Designing a minibinder against a Fur family regulator

An arginine on one of the target's helices sat in the middle of this binding site, flanked by an arginine-rich loop and a mostly uncharged patch. The target was a Fur family transcriptional regulator from Micrococcales, and the binder was an 88-residue helical miniprotein. All structures and binding effects described here were computed, not measured.

Target sequence: MSDLGTRLRASGRRLTPQRQEVLDAVERLGHATPEQIVESVATTGGAPMALSTVYRSLEALQDLGLVGHTHVDHRVPSYHLASHATHIHVVCRECGSVGEAPIEVAEEFVAHLDRSLGFEADVTHAAIHGLCRECRNPSRKKS

Starting binder: SYSIEELIDMLERAIREARADEIFRLLEELVRRSRRRPRLQRLARMVLADLEDMAADSGDEEAFLREFERFRPFYLDAVEEMREELRR

A model of the two together, with the target as the first chain:
């Protein structure tokens, strides 16, 4: 049967086996772009998964509250488990390494923005760009 | 009956015109006809599975078509990949 009408459902957002595979890939990778998820699923022997399927699955998982995302750069978001949304992300602008810190380290920063600007900051949706330990001190490794 | 190349051409037109019933029918036919071309068959299966999932999330045709429009570029890219596999 190829009729669209027979394929339509009012099932809503559910955790399907396909979406579970995507969730498992996010868990394995910690931080993952949709393309990295496609590769991870293929490597673990899962059913072939189009990039569009991964994008749609991530959207469903986000609606279910199981994943969140961070814009490490402006092109493609990186996804993580919602339970990891208790961290701040830092990105080295030289080597691209990603680090995490507990959200608590930003408590005073968030409180200050609220007091001074009346702004409710969401530090989980953005990355702080800087230099990692190695890129800050490259000459120490040459000696 | 149509050749695999003709089916791919018809699929592209159906995708550009958002003819959902024809898209499903053509993808199912491509899967059946591509047994000797496993990479092409895999591409067709992947697109079909994604569209079936999209339909399962959509409560009516209008909702499906709005979502389909968002992802149409991915399906056109897949069609071009199918053409590349056919040329091998």

In the starting model, the binder's third helix ran from target P48 past that central arginine, R56, to R9 and R13. Its second helix met target L4 and R7, and its fourth lay against target S52, Y55 and E59. Each candidate was built from the best design so far, called the parent, and compared with it.

Candidate 1. A55W/F71L made predicted binding weaker. Binder A55, in helix 3, had rested against target R7 and shared a backbone hydrogen bond with R9, while binder F71, in helix 4, had covered target S52, Y55 and R56. The variant could not be placed reliably. Crowding by tryptophan or the loss of an aromatic face could have been responsible.

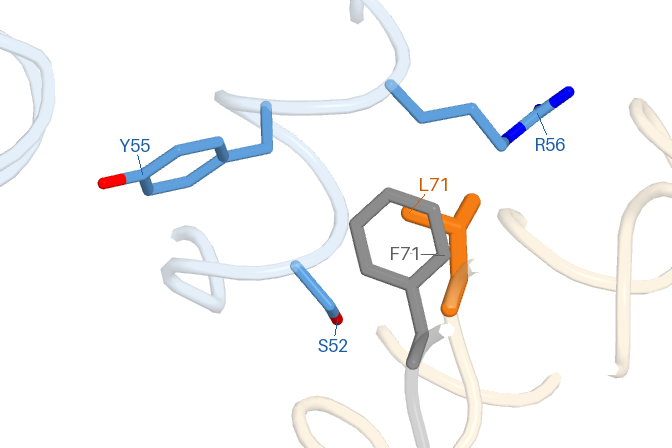
F71L beside target S52, Y55 and R56, with the old side chain in gray, the new one in orange and target residues in blue. Dashes in these pictures mark polar contacts in a single prediction; the description keeps to bonds found in a majority of the models.

Candidate 2. F24N was expected to weaken the complex. In helix 2, the phenylalanine had lain against target L4 and R7, and without it no convincing binding arrangement emerged. A small, polar asparagine was probably a poor substitute against leucine and the hydrocarbon stem of arginine.

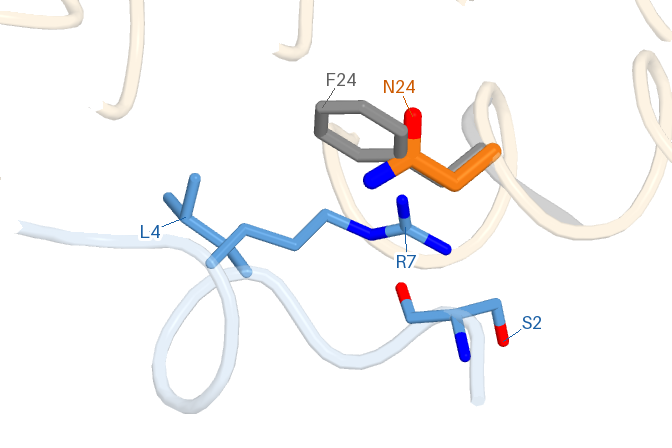
F24N, laid onto the parent's pose, near target S2, L4 and R7.

Candidate 3. R70K/Y75L lowered the modelled affinity. In helix 4, binder R70 had formed a salt bridge with target E59, and Y75 had only grazed target S52 and R56. Lysine preserved the charge, yet the binder's position became uncertain, and neither change could be singled out as the cause.

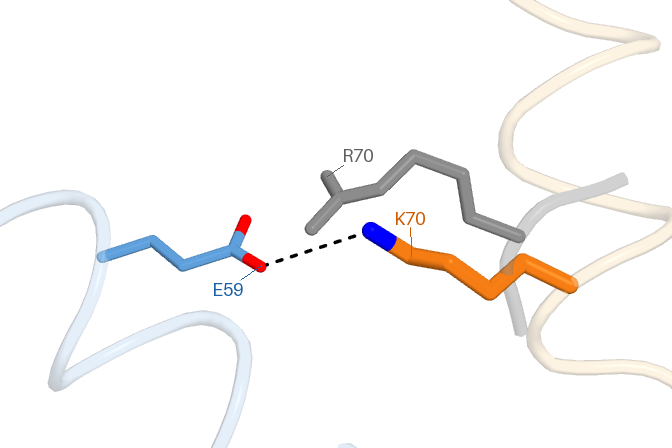
R70K beside target E59.

Candidate 4. One would have expected the D57E variant to bind about as tightly as the parent. At the end of helix 3, the longer acid kept the salt bridges to target R13 and R19 and added one to R56. Elsewhere, contacts shifted, with binder M46 gaining target Q18 but losing P48 and A50. Gains and losses may have cancelled, and the change was not kept.

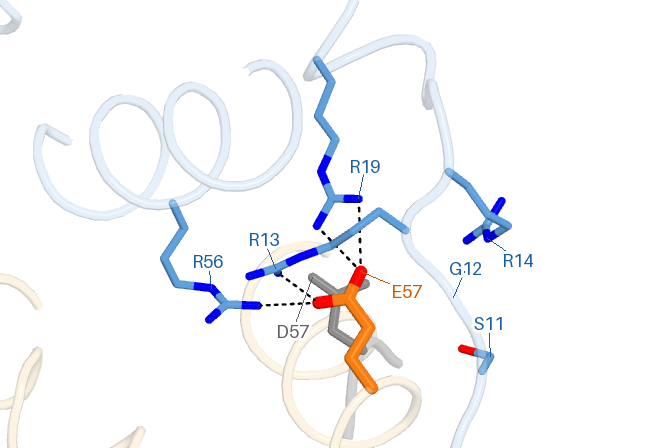
D57E among target R13, R14, R19 and R56.

Candidate 5. The binder bearing M54D underperformed the parent in the predictions. The methionine, in helix 3, had leaned on target R56, and the aspartate variant had no dependable fit. An acid beside an arginine looks attractive, but this spot may have needed the reach and greasy surface of a larger side chain.

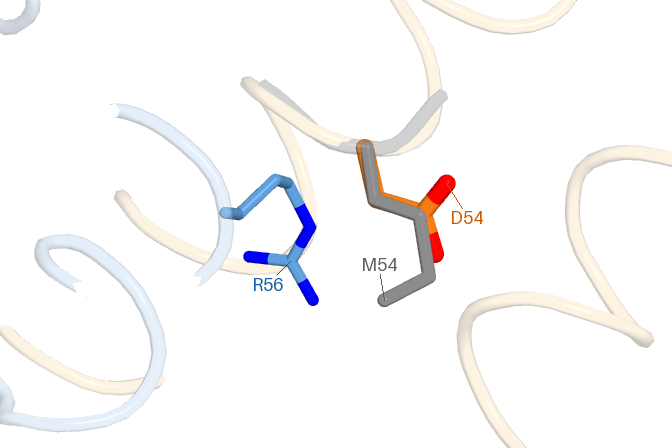
M54D next to target R56.

Candidate 6. F24Y/M46F made computed binding weaker. Binder F24 had contacted target L4 and R7, and M46, in helix 3, had lain across target P48, M49 and A50. Either the added hydroxyl or the rigid ring might have fitted badly, but the modelled complex was too uncertain to say.

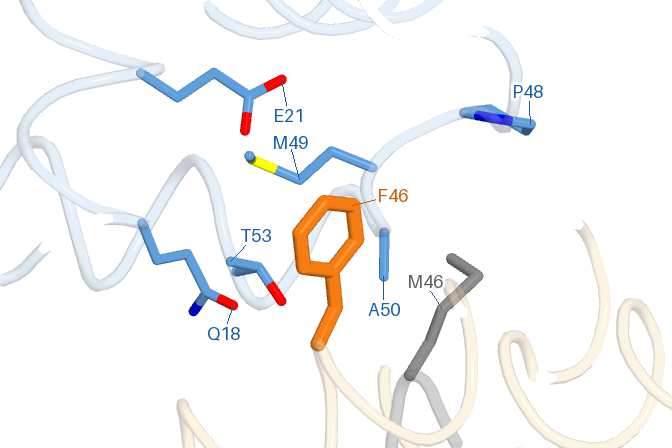
M46F near target Q18, P48, M49, A50 and T53.

Candidate 7. M46S/A56E was expected to strengthen the complex. Where methionine had offered only packing, binder S46 hydrogen-bonded to the backbone of target A50, and its own backbone bonded to Q18 and T53. Nearby, binder R42 gained a salt bridge with target E21, suggesting that helix 3 had settled closer. Farther along that helix, binder E56 touched target R9 as alanine had, losing a backbone bond to S11 but bringing negative charge to a basic loop. Neither change was tested alone, and both passed into the new parent.

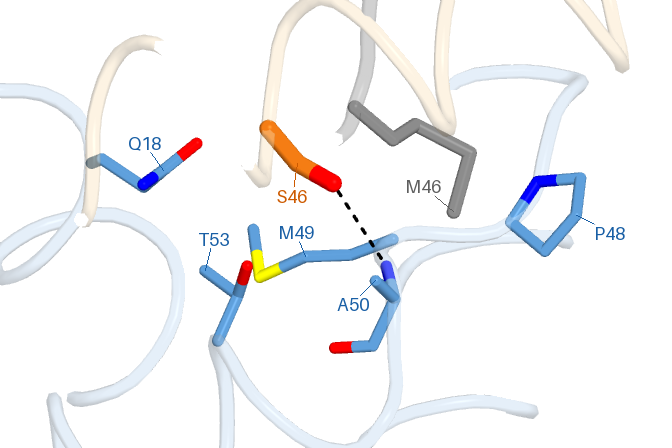
M46S with target Q18, P48, M49, A50 and T53.

Candidate 8. D21K/M54Y reduced the predicted affinity. In helix 2, binder D21 had hydrogen-bonded to the backbone of target L4, whereas lysine merely brushed S2. Binder Y54 added hydrogen bonds to target R13 and R56, but binder D50 lost its salt bridge to R56. The new bonds apparently did not repay the losses.

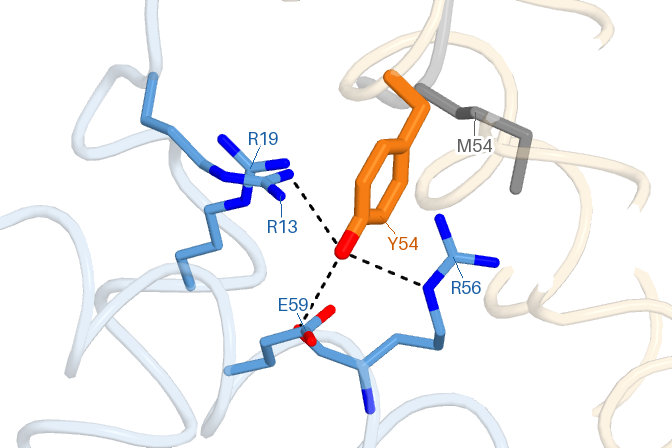
M54Y among target R13, R19, R56 and E59.

Candidate 9. The R25M variant was predicted to bind about as tightly as the parent. Neither side chain at this helix 2 position made lasting contact with the target, which probably explained the indifference. The parent kept its arginine.

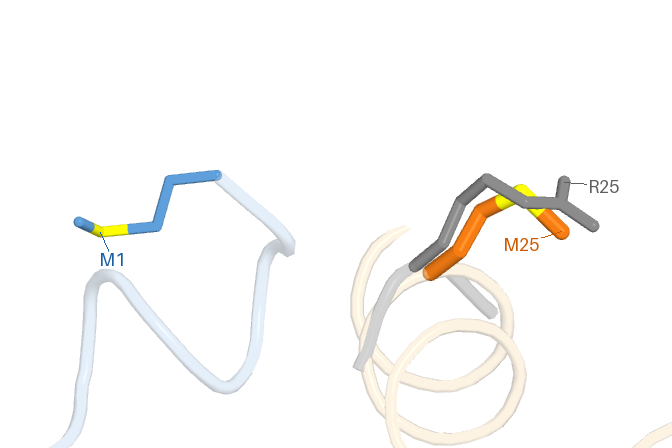
R25M with target M1.

Candidate 10. The binder carrying R39N/R45M fell short of the parent in the calculations. In helix 3, position 39 touched target P48 before and after, while position 45 had no stable partner in either form. The contacts did not explain the decline.

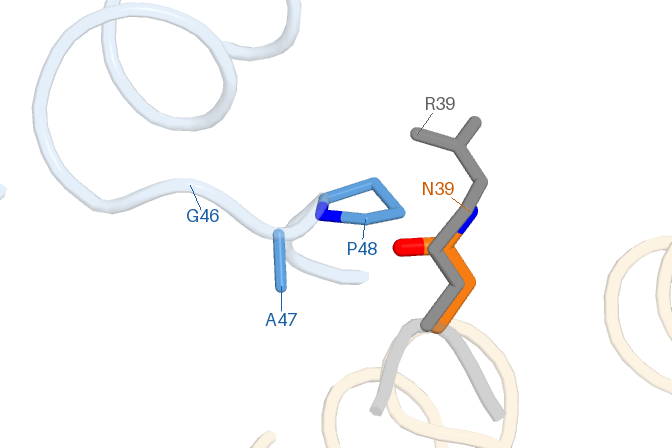
R39N beside target G46, A47 and P48.

Candidate 11. L43M made modelled binding weaker. The leucine, in helix 3, had nestled against target P48 and A50, but methionine reached only P48. Binder S46 gained a hydrogen bond to target T53, while binder D53 let go of target T16. Branched leucine may have matched this loop better than a flexible, linear chain.

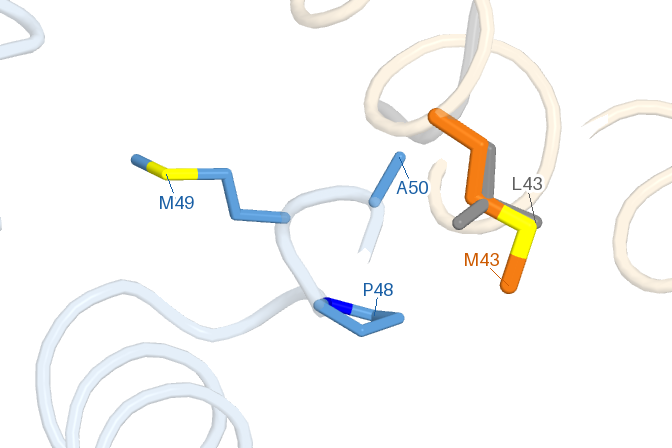
L43M against target P48, M49 and A50.

Candidate 12. S46Q was expected to weaken the complex severely. Serine had sat within a hydrogen-bond network involving target Q18, A50 and T53, and with glutamine the binder found no trustworthy placement. Methionine had been accommodated here earlier, so length alone was an unlikely explanation. A long side chain ending in a polar amide may have been especially hard to bury.

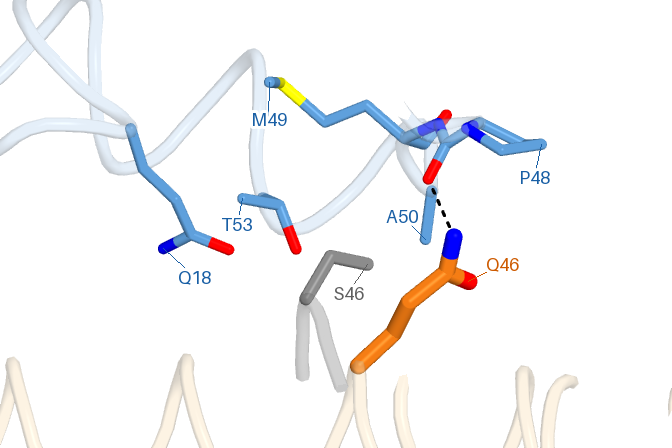
S46Q near target Q18, M49, A50 and T53.

Candidate 13. A49T improved the predicted affinity. One helical turn from binder S46, alanine had scarcely reached target Q18, whereas threonine settled against it. The backbone of binder E56 also regained the hydrogen bond to target S11. The slightly larger side chain plausibly filled a gap, and this candidate became the parent.

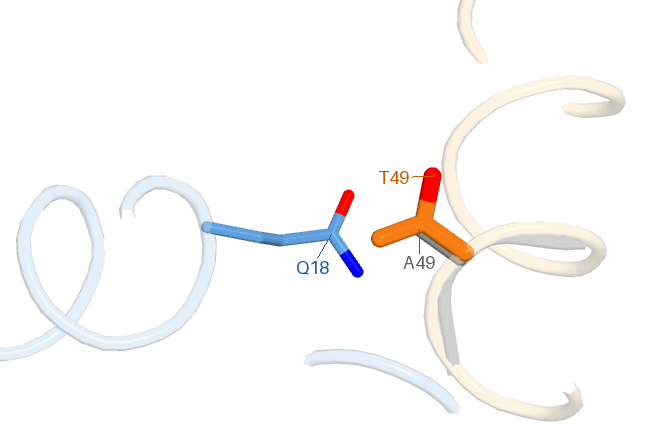
A49T beside target Q18.

Candidate 14. One would have expected the E56R variant to bind more weakly than the parent. The binder's new arginine still touched target R9, but it put positive charge close to both R9 and R14. Binder A55 also lost its backbone bond to R9. Repulsion from the basic loop was the likely cause.

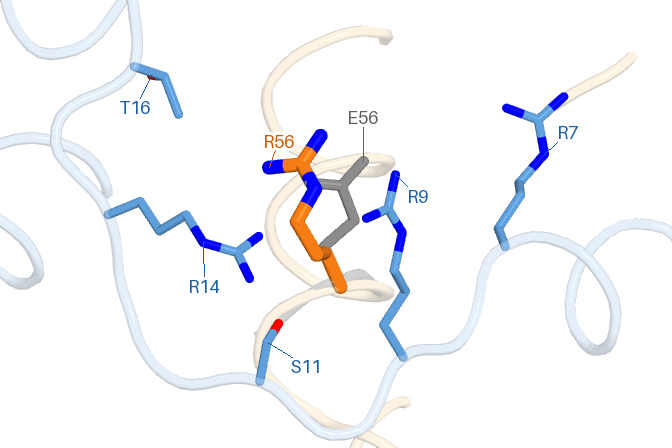
Binder E56R among target R7, R9, S11 and R14.

Candidate 15. The binder bearing D21E/E81R was predicted to underperform the parent. Binder D21 had hydrogen-bonded to the backbone of target D3 and L4. Glutamate touched both residues without those bonds and sat near the negative charge of D3. In helix 4, binder E81 had bonded to the backbone of target L51, while arginine found no regular partner. Either loss could have mattered.

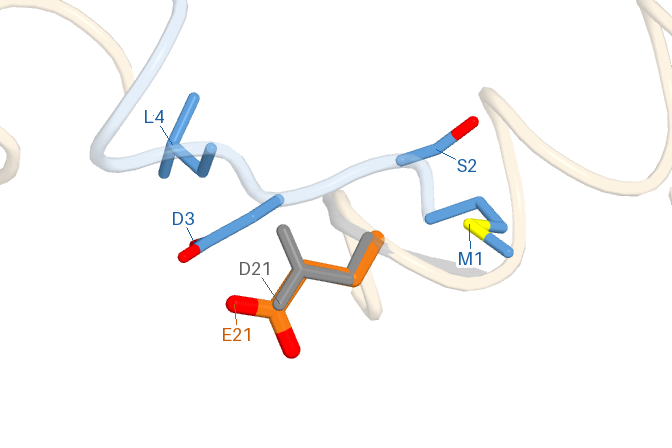
D21E near target S2, D3 and L4.

Candidate 16. D57H made predicted binding far weaker. Aspartate had formed salt bridges with target R13, R19 and R56. Histidine stayed against R13 and bonded to the backbone of S11, but made none of those bridges. Binder D53 picked up target R13 and R56, while binder S46 lost contact with Q18 and M49. A mostly neutral ring seemed unable to replace an acid in this arginine cluster.

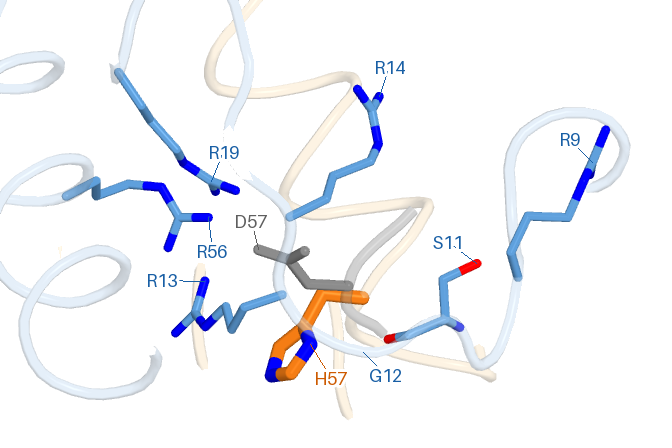
D57H with target S11, R13, R19 and R56.

Candidate 17. G59K was expected to leave the strength of the complex essentially unchanged. In the loop after helix 3, glycine had shared a backbone hydrogen bond with target R9, whereas lysine only skimmed A10. New backbone bonds from binder E56 and S58 to target A10 may have compensated. The change was not carried forward.

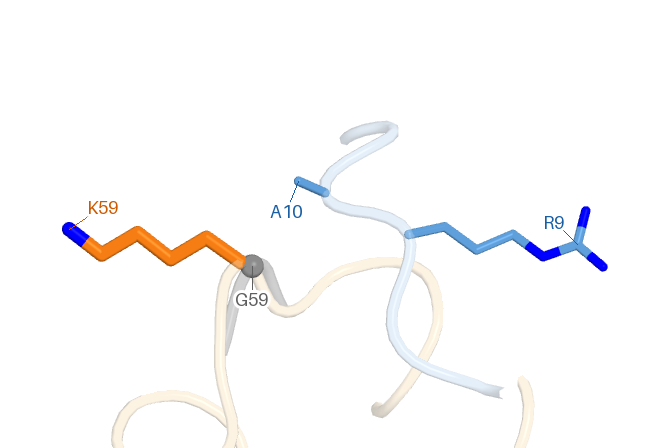
G59K beside target R9 and A10.

Candidate 18. R42V sharply lowered the computed affinity. In helix 3, the arginine had paired with target E21 and rested on A47, and the valine variant could not be positioned with confidence. Short and uncharged, valine could not supply that salt bridge, and its low helix propensity may have added to the cost.

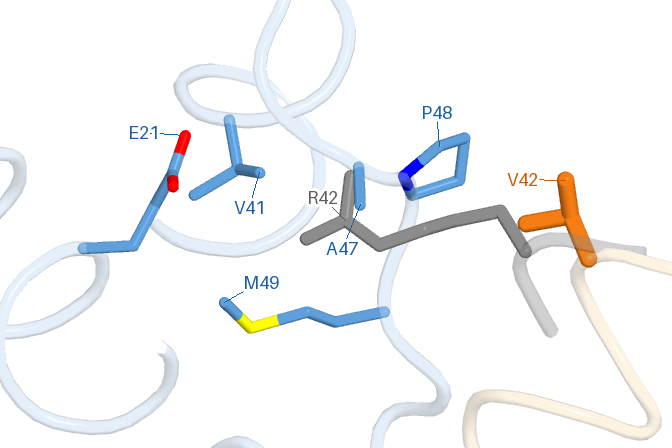
R42V near target E21, V41, A47 and P48.

Candidate 19. D57E, now on a different background from candidate 4, was predicted to bind more tightly than the parent. Glutamate kept the aspartate's salt bridges to target R13, R19 and R56. Binder E56 gained a backbone bond to target A10, and binder D53 lost contact with target R19. These small shifts did not clearly explain the gain, though the intervening changes may have let the longer acid sit more comfortably. The change was kept.

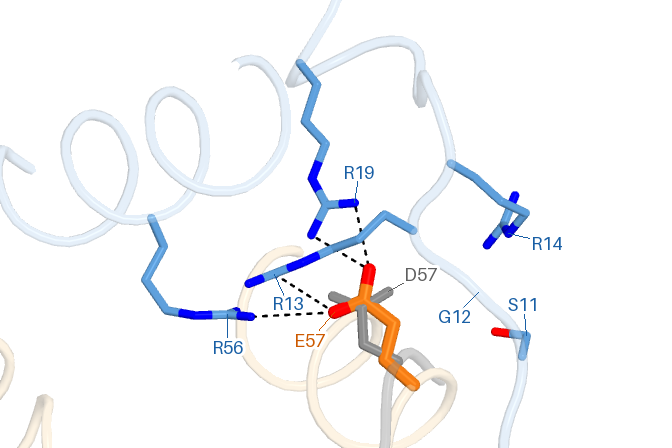
D57E with target S11, R13, R19 and R56.

Candidate 19 was the best design overall. It carried M46S/A49T/A56E/D57E, all in helix 3, had a confidently modelled interface, and fared far better in the predictions than the starting binder.

Final binder: SYSIEELIDMLERAIREARADEIFRLLEELVRRSRRRPRLQRLARSVLTDLEDMAEESGDEEAFLREFERFRPFYLDAVEEMREELRR

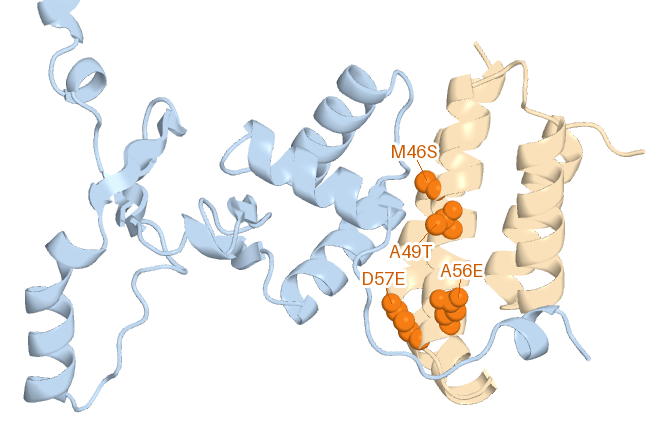
The final complex, with the target in pale blue, the binder in pale orange and side chains that differ from the start as orange spheres.

Against this target, the predictions favored a central helix that presented acids to the arginines. Binder position 57 needed a negative charge facing target R13, R19 and R56, with glutamate preferred in the final setting. Binder D50 and E56 accompanied it, pairing with target R56 and R14 respectively. Earlier in the helix, the favored set was an arginine at 42 for target E21, a leucine at 43 for P48 and A50, a small hydrogen-bonding serine at 46, and a threonine at 49 for Q18.

Around that core, the models favored hydrophobic packing from binder F24 on target R7 and from M54 on target R56. Binder D21, R70, F71 and E81 also made contacts worth preserving, although they were changed only alongside other positions. The predictions argued against positive charge at binder position 56, removing the charge at 42 or 57, glutamine at 46, methionine at 43, and short polar residues at 24 or 54.